Shaping a minibinder against the ribonuclease P protein

Our target is the protein component of ribonuclease P from Hydrotalea, part of the enzyme that trims the 5′ ends of precursor tRNAs. The site spans a helix, several strands and nearby loops.

The target sequence is: MSGLFSYSKHEKLKSRKQIEVLFVKGMQLYSYPFKILYQIAPRTGDDAVLKAGVTVSSRHFKKAVQRNRIKRLMREAYRLNKVKLQQLLTEKPHQLYLFIIYVGKEMPNQQKLHSASHKLLVQLYQILHEMDTKNT

We start from this 88-residue binder: DEESLEEAYDKLFDAFFEALAESDEEIPLEKFRAAFLAGFYSYLRLNIPEGDAREIFRAYLEAFGFSPEEIEEIFRQIEEFLREYFGQ

The predicted pose of the binder on its target:
Amino acid sequence: MSGLFSYSKHEKLKSRKQIEVLFVKGMQLYSYPFKILYQIAPRTGDDAVLKAGVTVSSRHFKKAVQRNRIKRLMREAYRLNKVKLQQLLTEKPHQLYLFIIYVGKEMPNQQKLHSASHKLLVQLYQILHEMDTKNT
Amino acid sequence: DEESLEEAYDKLFDAFFEALAESDEEIPLEKFRAAFLAGFYSYLRLNIPEGDAREIFRAYLEAFGFSPEEIEEIFRQIEEFLREYFGQ
């Protein structure tokens, strides 16, 4: 069944207001070619435990077709690498909101983008894992 | 008027968010956040009569879910940011 690697509408962070909250109250990770805004919030039950959105700066990519190509690659890499983080969140009283920004200067190589996404999501996994062990 | 304030807010947010997204350096999010908040507060101070600007800004911060203690800390940080920027 598809559930582990799916990236459904409920898992997508598209709300302007949620992105504003990330900017004003969230945290940042930088791991080239990504800049990440994230927020760990109390679990409400109304939202997916992990919501992620992607974007590409127009500074280096002037054509919409280029930016849309990169976004598709980012969503693919995220979808394939999010599973352990998503599973951890189902065991936690937290929800995680992510906004992933591609800040690379060149069209990405698919393989390098998957590797970078994996590294990033492992870092987020460690943050969440260590957060609860420190609260005892 | 409220529509003009929302338009100014939106334009400032878009500008600072785009600046964050266009940066390929490790400039902390906190710098862009401080600049955005100070910029919006400065806009209110220049365009809203009397001392109401502070209360309007507080209402925006309350809408983000900040506590009263957090709001006072934000005011302190904005004042420090503005002093550093205009400290000549």
């Amino acid at each position: 069944m598809s559930g582990l690697f799916s990236y459904s509408k409920h898992e997508k962070l598209k709300s302007r207001k949620q992105i504003e909250v990330l900017f004003v109250k969230g945290m940042q990770l930088y791991s080239y070619p990504f800049k990440i805004l994230y927020q760990i919030a109390p679990r409400t039950g109304d939202d997916a435990v992990l919501k992620a959105g992607v974007t590409v700066s127009s500074r280096h990519f002037k054509k919409a077709v280029q930016r849309n190509r990169i976004k598709r690659l980012m969503r693919e890499a995220y979808r394939l690498n999010k599973v352990k983080l998503q599973q951890l969140l189902t065991e936690k009283p937290h929800q995680l909101y992510l906004f992933i920004i591609y800040v690379g200067k060149e069209m990405p190589n698919q393989q390098k983008l998957h590797s970078a996404s994996h590294k990033l999501l492992v870092q987020l996994y460690q943050i969440l894992h260590e957060m609860d062990t420190k609260n005892t | 008027d409220e529509e003009s304030l929302e338009e100014a807010y939106d334009k400032l947010f878009d500008a600072f968010f785009e600046a964050l997204a266009e940066s390929d350096e490790e400039i902390p999010l906190e710098k862009f956040r401080a600049a955005f908040l100070a910029g919006f507060y400065s806009y209110l101070r220049l365009n809203i009569p009397e001392g109401d600007a502070r209360e309007i800004f507080r209402a925006y911060l309350e809408a983000f879910g900040f506590s009263p203690e957090e709001i006072e800390e934000i005011f302190r940080q904005i004042e420090e940011f503005l002093r550093e920027y205009f400290g000549q």

Every structure and every effect on binding here comes from computation, with nothing measured. The binder's first helix lies across the target's helix and strands, while its second and third helices meet the stretch around target Phe23 and Val24. We compare each design with the best so far, the reference.

We begin with R33W + F64R, and predicted affinity is far lower. In the reference, binder Arg33 hydrogen-bonds to the backbone of target Phe23, Val24 and Gly26, while binder Phe64 rests on Glu20, Val21 and Val24. Tryptophan has fewer hydrogen-bond donors, and arginine brings charge to a largely nonpolar patch. Either could explain why no reliable complex emerges.

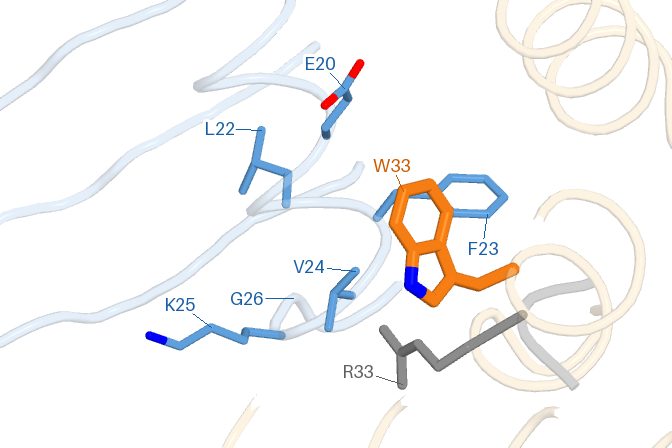
R33W beside target Phe23, Val24 and Gly26, with the old side chain gray, the new one orange and target residues blue. Throughout, dashed lines are the polar contacts of just the one model drawn; some don't hold up in repeat predictions, and the text doesn't count them.

F13Y + E26P underperforms badly in silico. In the first helix, Tyr13 keeps phenylalanine's contacts with target Arg16, Glu20 and Phe23, and the loop proline gains one with Tyr30. Binder Leu29, however, loses touch with Phe23 and Leu37. Burying a hydroxyl or stiffening the loop might be costly, but the contacts do not settle it.

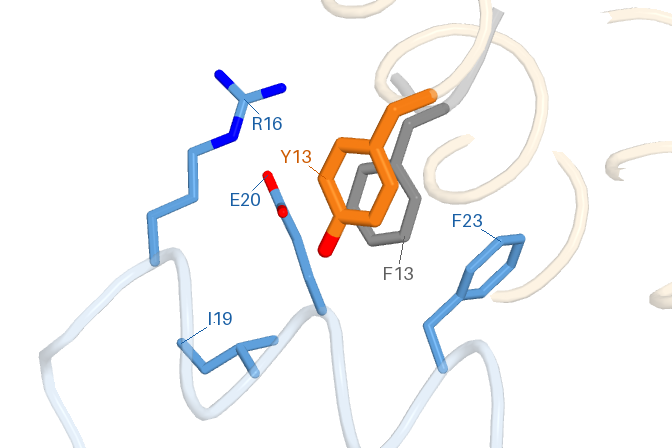
F13Y among target Arg16, Ile19, Glu20 and Phe23.

F13N + R33Q is predicted to be severely damaging, leaving the binder's placement uncertain. Asparagine removes the ring that lay against target Phe23, and glutamine is probably too short to reproduce arginine's backbone hydrogen bonds.

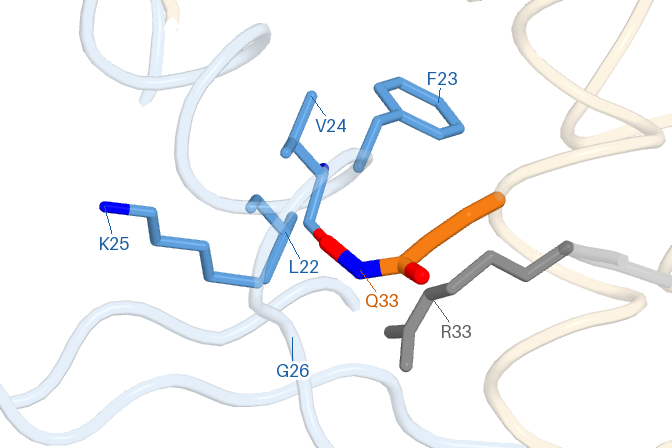
R33Q near target Phe23, Val24 and Gly26.

Next, F13V + L29V ranks far worse, with no dependable binding geometry. Leu29, in the binder's second helix, normally nestles among target Phe23, Met27, Gln28 and Leu37. Both replacements stay hydrophobic, but valine has less reach and suits helices poorly, so greasiness alone seems insufficient.

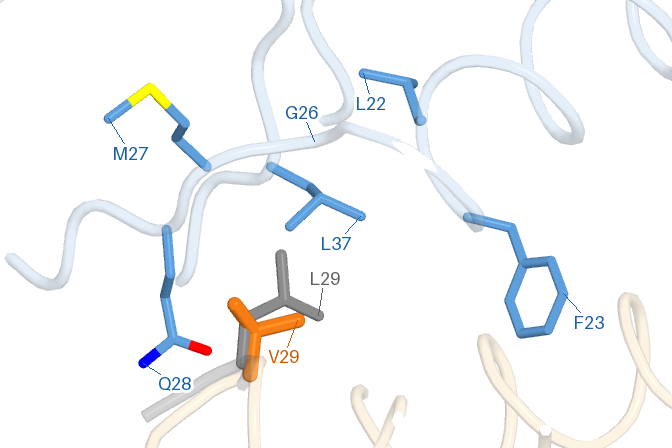
L29V with target Phe23, Met27, Gln28 and Leu37.

With D24L + R33V, predicted affinity falls sharply and the docking is unresolved. Binder Asp24, in a loop, only grazes target Arg59. The likelier cost is at position 33, where valine's side chain cannot hydrogen-bond, though the pairing leaves that unproven.

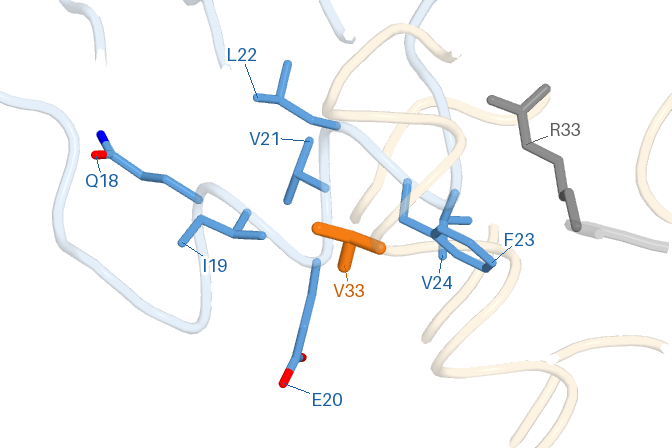
R33V overlaid on the earlier design's pose, with target Gln18 through Val24.

L20D + R33Q is predicted to impair binding greatly, and yields no trustworthy complex. Leu20, in the binder's first helix, lies against target Phe23, Lys35 and Leu37. Aspartate would put a charge beside two hydrophobic side chains, plausibly compounding the loss of Arg33.

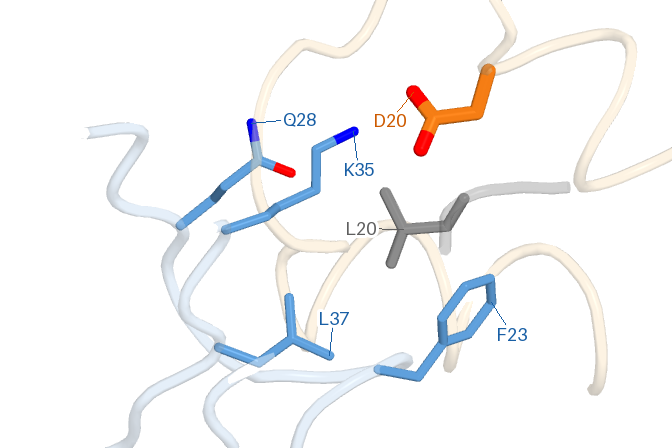
L20D overlaid on the earlier design's pose, near target Phe23, Lys35 and Leu37.

The loop pair S23W + D24Q ranks worse. Tryptophan retains serine's backbone hydrogen bond to target Lys35, and Gln24 reaches Tyr30, Val103 and Lys105. Meanwhile binder Leu29 loses Phe23 and Met27, suggesting that new contacts at the rim do not repay looser central packing.

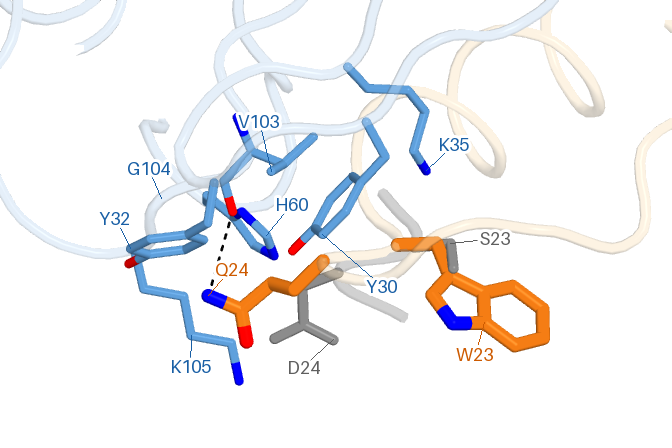
S23W + D24Q with target Tyr30, Lys35, Val103 and Lys105.

For E22Q + F64D, predicted affinity is much lower. Gln22 keeps its contacts with target Arg59 and adds a hydrogen bond to Ser58. In the third helix, Asp64 forms a salt bridge with Lys17, but gives up phenylalanine's packing on Glu20 and Val21 and sits near Glu20's negative charge. Lost cover and repulsion may outweigh the bridge.

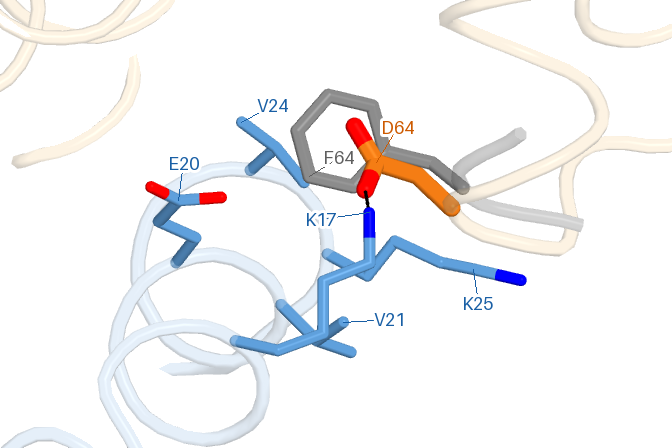
F64D among target Lys17, Glu20, Val21 and Val24.

S23Q + P28Q underperforms by a wide margin in silico, without a credible docked arrangement. Binder Ser23 bonds to target Lys35 through its backbone, and Pro28 merely brushes target Gln28. Such light contacts do not explain the result; perhaps the loop changes shape.

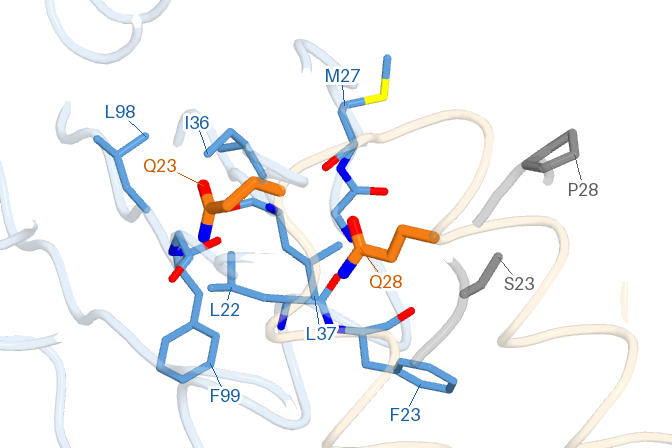
S23Q + P28Q overlaid on the earlier design's pose, with target Phe23, Met27 and Leu37.

F13Q + E26Y is predicted to be very damaging, and the complex is poorly defined. Binder Glu26 has no consistent partner to lose, so suspicion falls on trading Phe13's ring for a polar amide beside target Phe23.

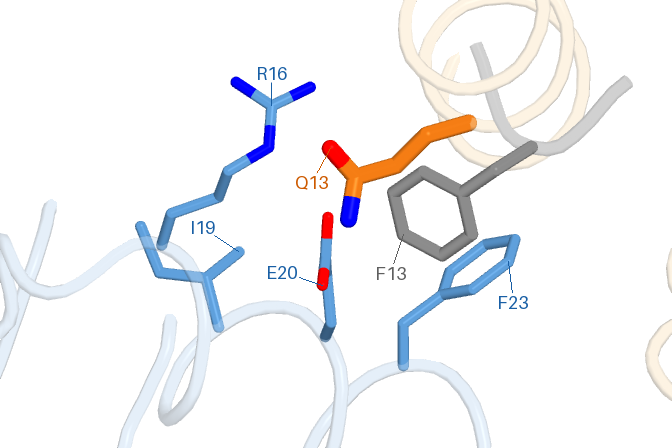
F13Q near target Arg16, Ile19, Glu20 and Phe23.

Predicted affinity is lower with F17L + L29F. In the first helix, Phe17 touches target Ile19, Phe23 and Phe99, whereas leucine keeps only Phe99. Phe29 holds Phe23, Gln28 and Leu37 but loses Met27. The swap preserves hydrophobicity but apparently fits less well.

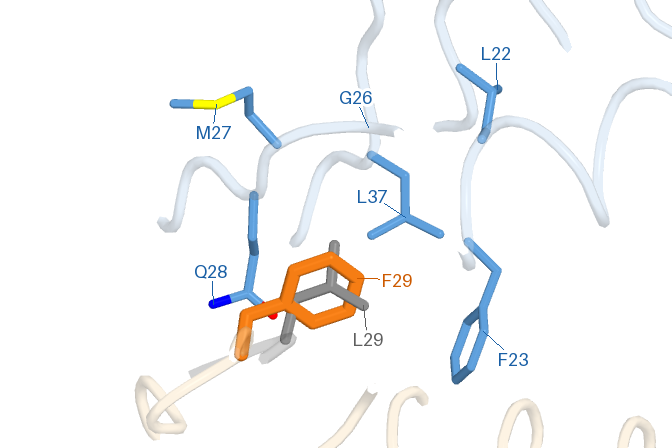
L29F with target Phe23, Met27, Gln28 and Leu37.

A21I + E22N, at the end of the first helix, outperforms the reference in silico. Alanine touches only target Ile101; isoleucine also reaches Thr55 and Ser57, and its backbone hydrogen-bonds to Ser57. Asn22 exchanges glutamate's contacts with Arg59 for hydrogen bonds to Ser57 and Ser58. Filling space on the strands and pairing an amide with serines could both help. We carry both forward as the new reference.

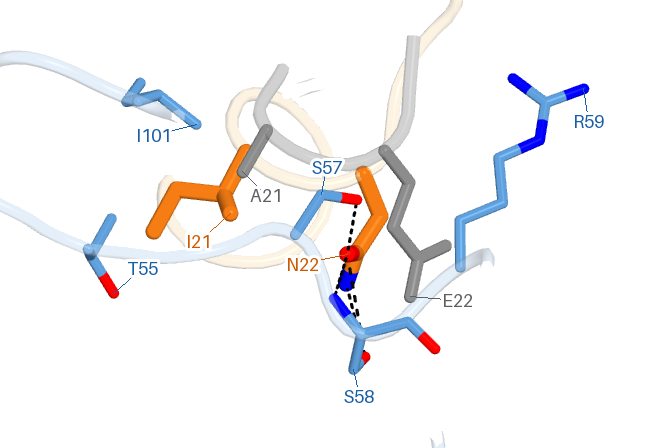
A21I + E22N with target Thr55, Ser57, Ser58, Arg59 and Ile101.

F17L + D24E is predicted to be tolerated, ranking about level, so the reference stands. Leu17 now keeps only target Ile19, but binder Ile21 picks up Phe99, perhaps compensating. Glu24 preserves the salt bridge that Asp24 makes with Arg59 in this reference. The earlier drop with F17L may therefore reflect its partner substitution or its background.

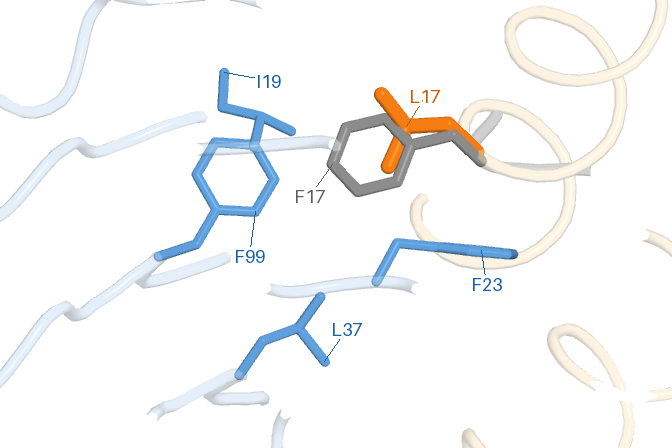
F17L among target Ile19, Phe23, Leu37 and Phe99.

With F16V + A63Q, predicted affinity is essentially unchanged, and neither is kept. Binder Phe16 skims target Phe23, and valine settles against it. Position 63 has no lasting target contact as either residue, consistent with a peripheral role.

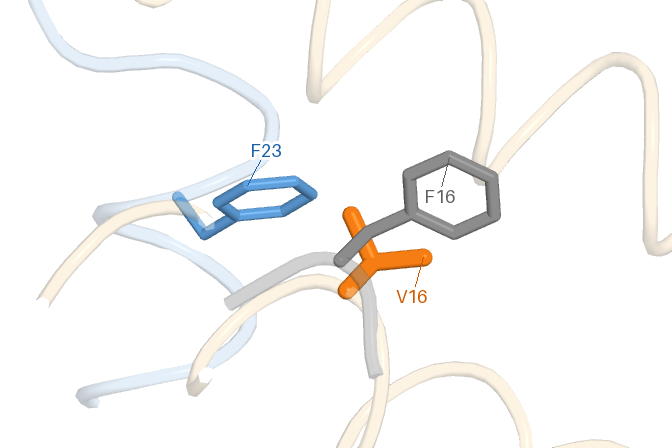
F16V beside target Phe23.

Y9K + P28S is predicted to improve binding. In the first helix, lysine replaces tyrosine's hydrogen bond to target Glu20 with a salt bridge, while still lying against it. The backbones of Ser28 and Glu26 now hydrogen-bond to target Gln28, and that of Glu25 to Lys35. Charge pairing and a loop freed from proline may both contribute. This design becomes the reference.

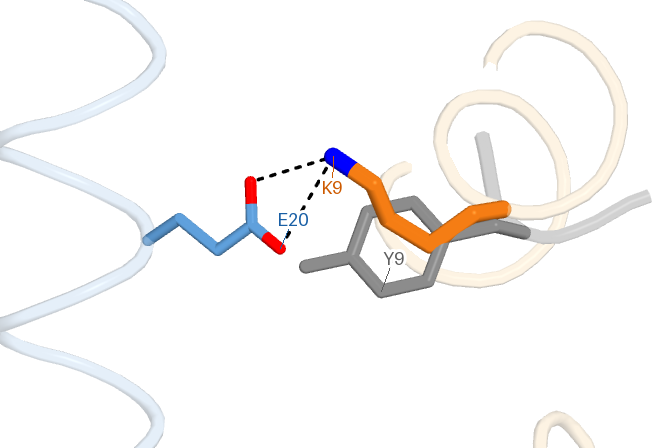
Y9K beside target Glu20.

N22L + R33W ranks far worse, and no convincing complex forms. Leucine's side chain cannot make Asn22's hydrogen bonds to target Ser57 and Ser58, and tryptophan is unlikely to match Arg33's hold on the target backbone.

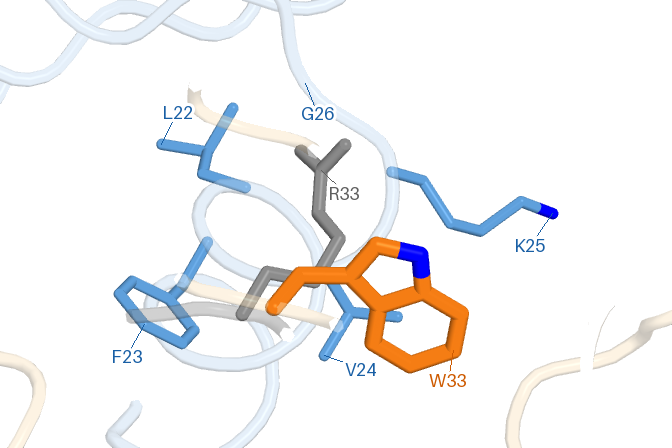
R33W near target Phe23, Val24, Lys25 and Gly26.

The best design overall carries Y9K + A21I + E22N + P28S. It ranks better than the start, with a confidently predicted interface.

Its sequence is: DEESLEEAKDKLFDAFFEALINSDEEISLEKFRAAFLAGFYSYLRLNIPEGDAREIFRAYLEAFGFSPEEIEEIFRQIEEFLREYFGQ

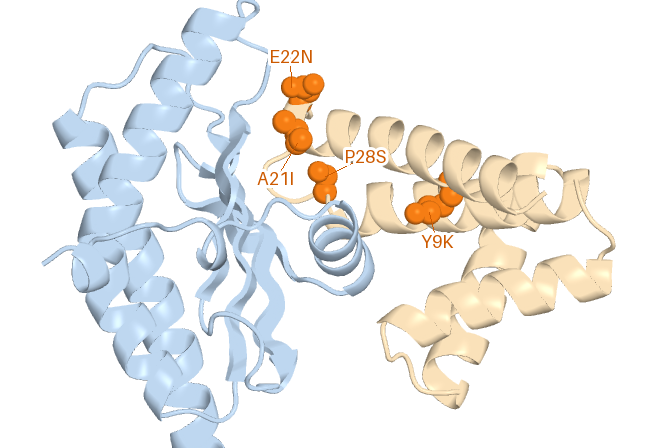
The final complex, with the target pale blue, the binder pale orange and side chains that differ from the start as orange spheres.

So what does this target want? The predictions favor a hydrophobic cluster around its Phe23, built from binder Phe13, Phe17, Leu20, Leu29, Phe32 and Phe36, with Phe64 and Phe66 covering Val24 and Lys25. They favor arginine at binder position 33, bonded to the backbone where the target helix ends. Every design replacing Phe13 or Arg33 ranks far worse, although always with a second substitution. Positions 16, 17 and 63 look more forgiving.

Around that center, the predictions favor isoleucine at 21 against target Thr55 and Ile101, asparagine at 22 for Ser57 and Ser58, lysine at 9 for Glu20, and serine at 28 in a loop whose backbone pairs with Gln28. These gains come in pairs, so individual credit is uncertain. Binder Asp10, Asp14 and Asp24 supply the negative charge that complements target Arg16 and Arg59. The predictions disfavor shrinking Phe13 or Leu29, putting charge at 20 or 64, and gaining rim contacts at the expense of packing on Phe23.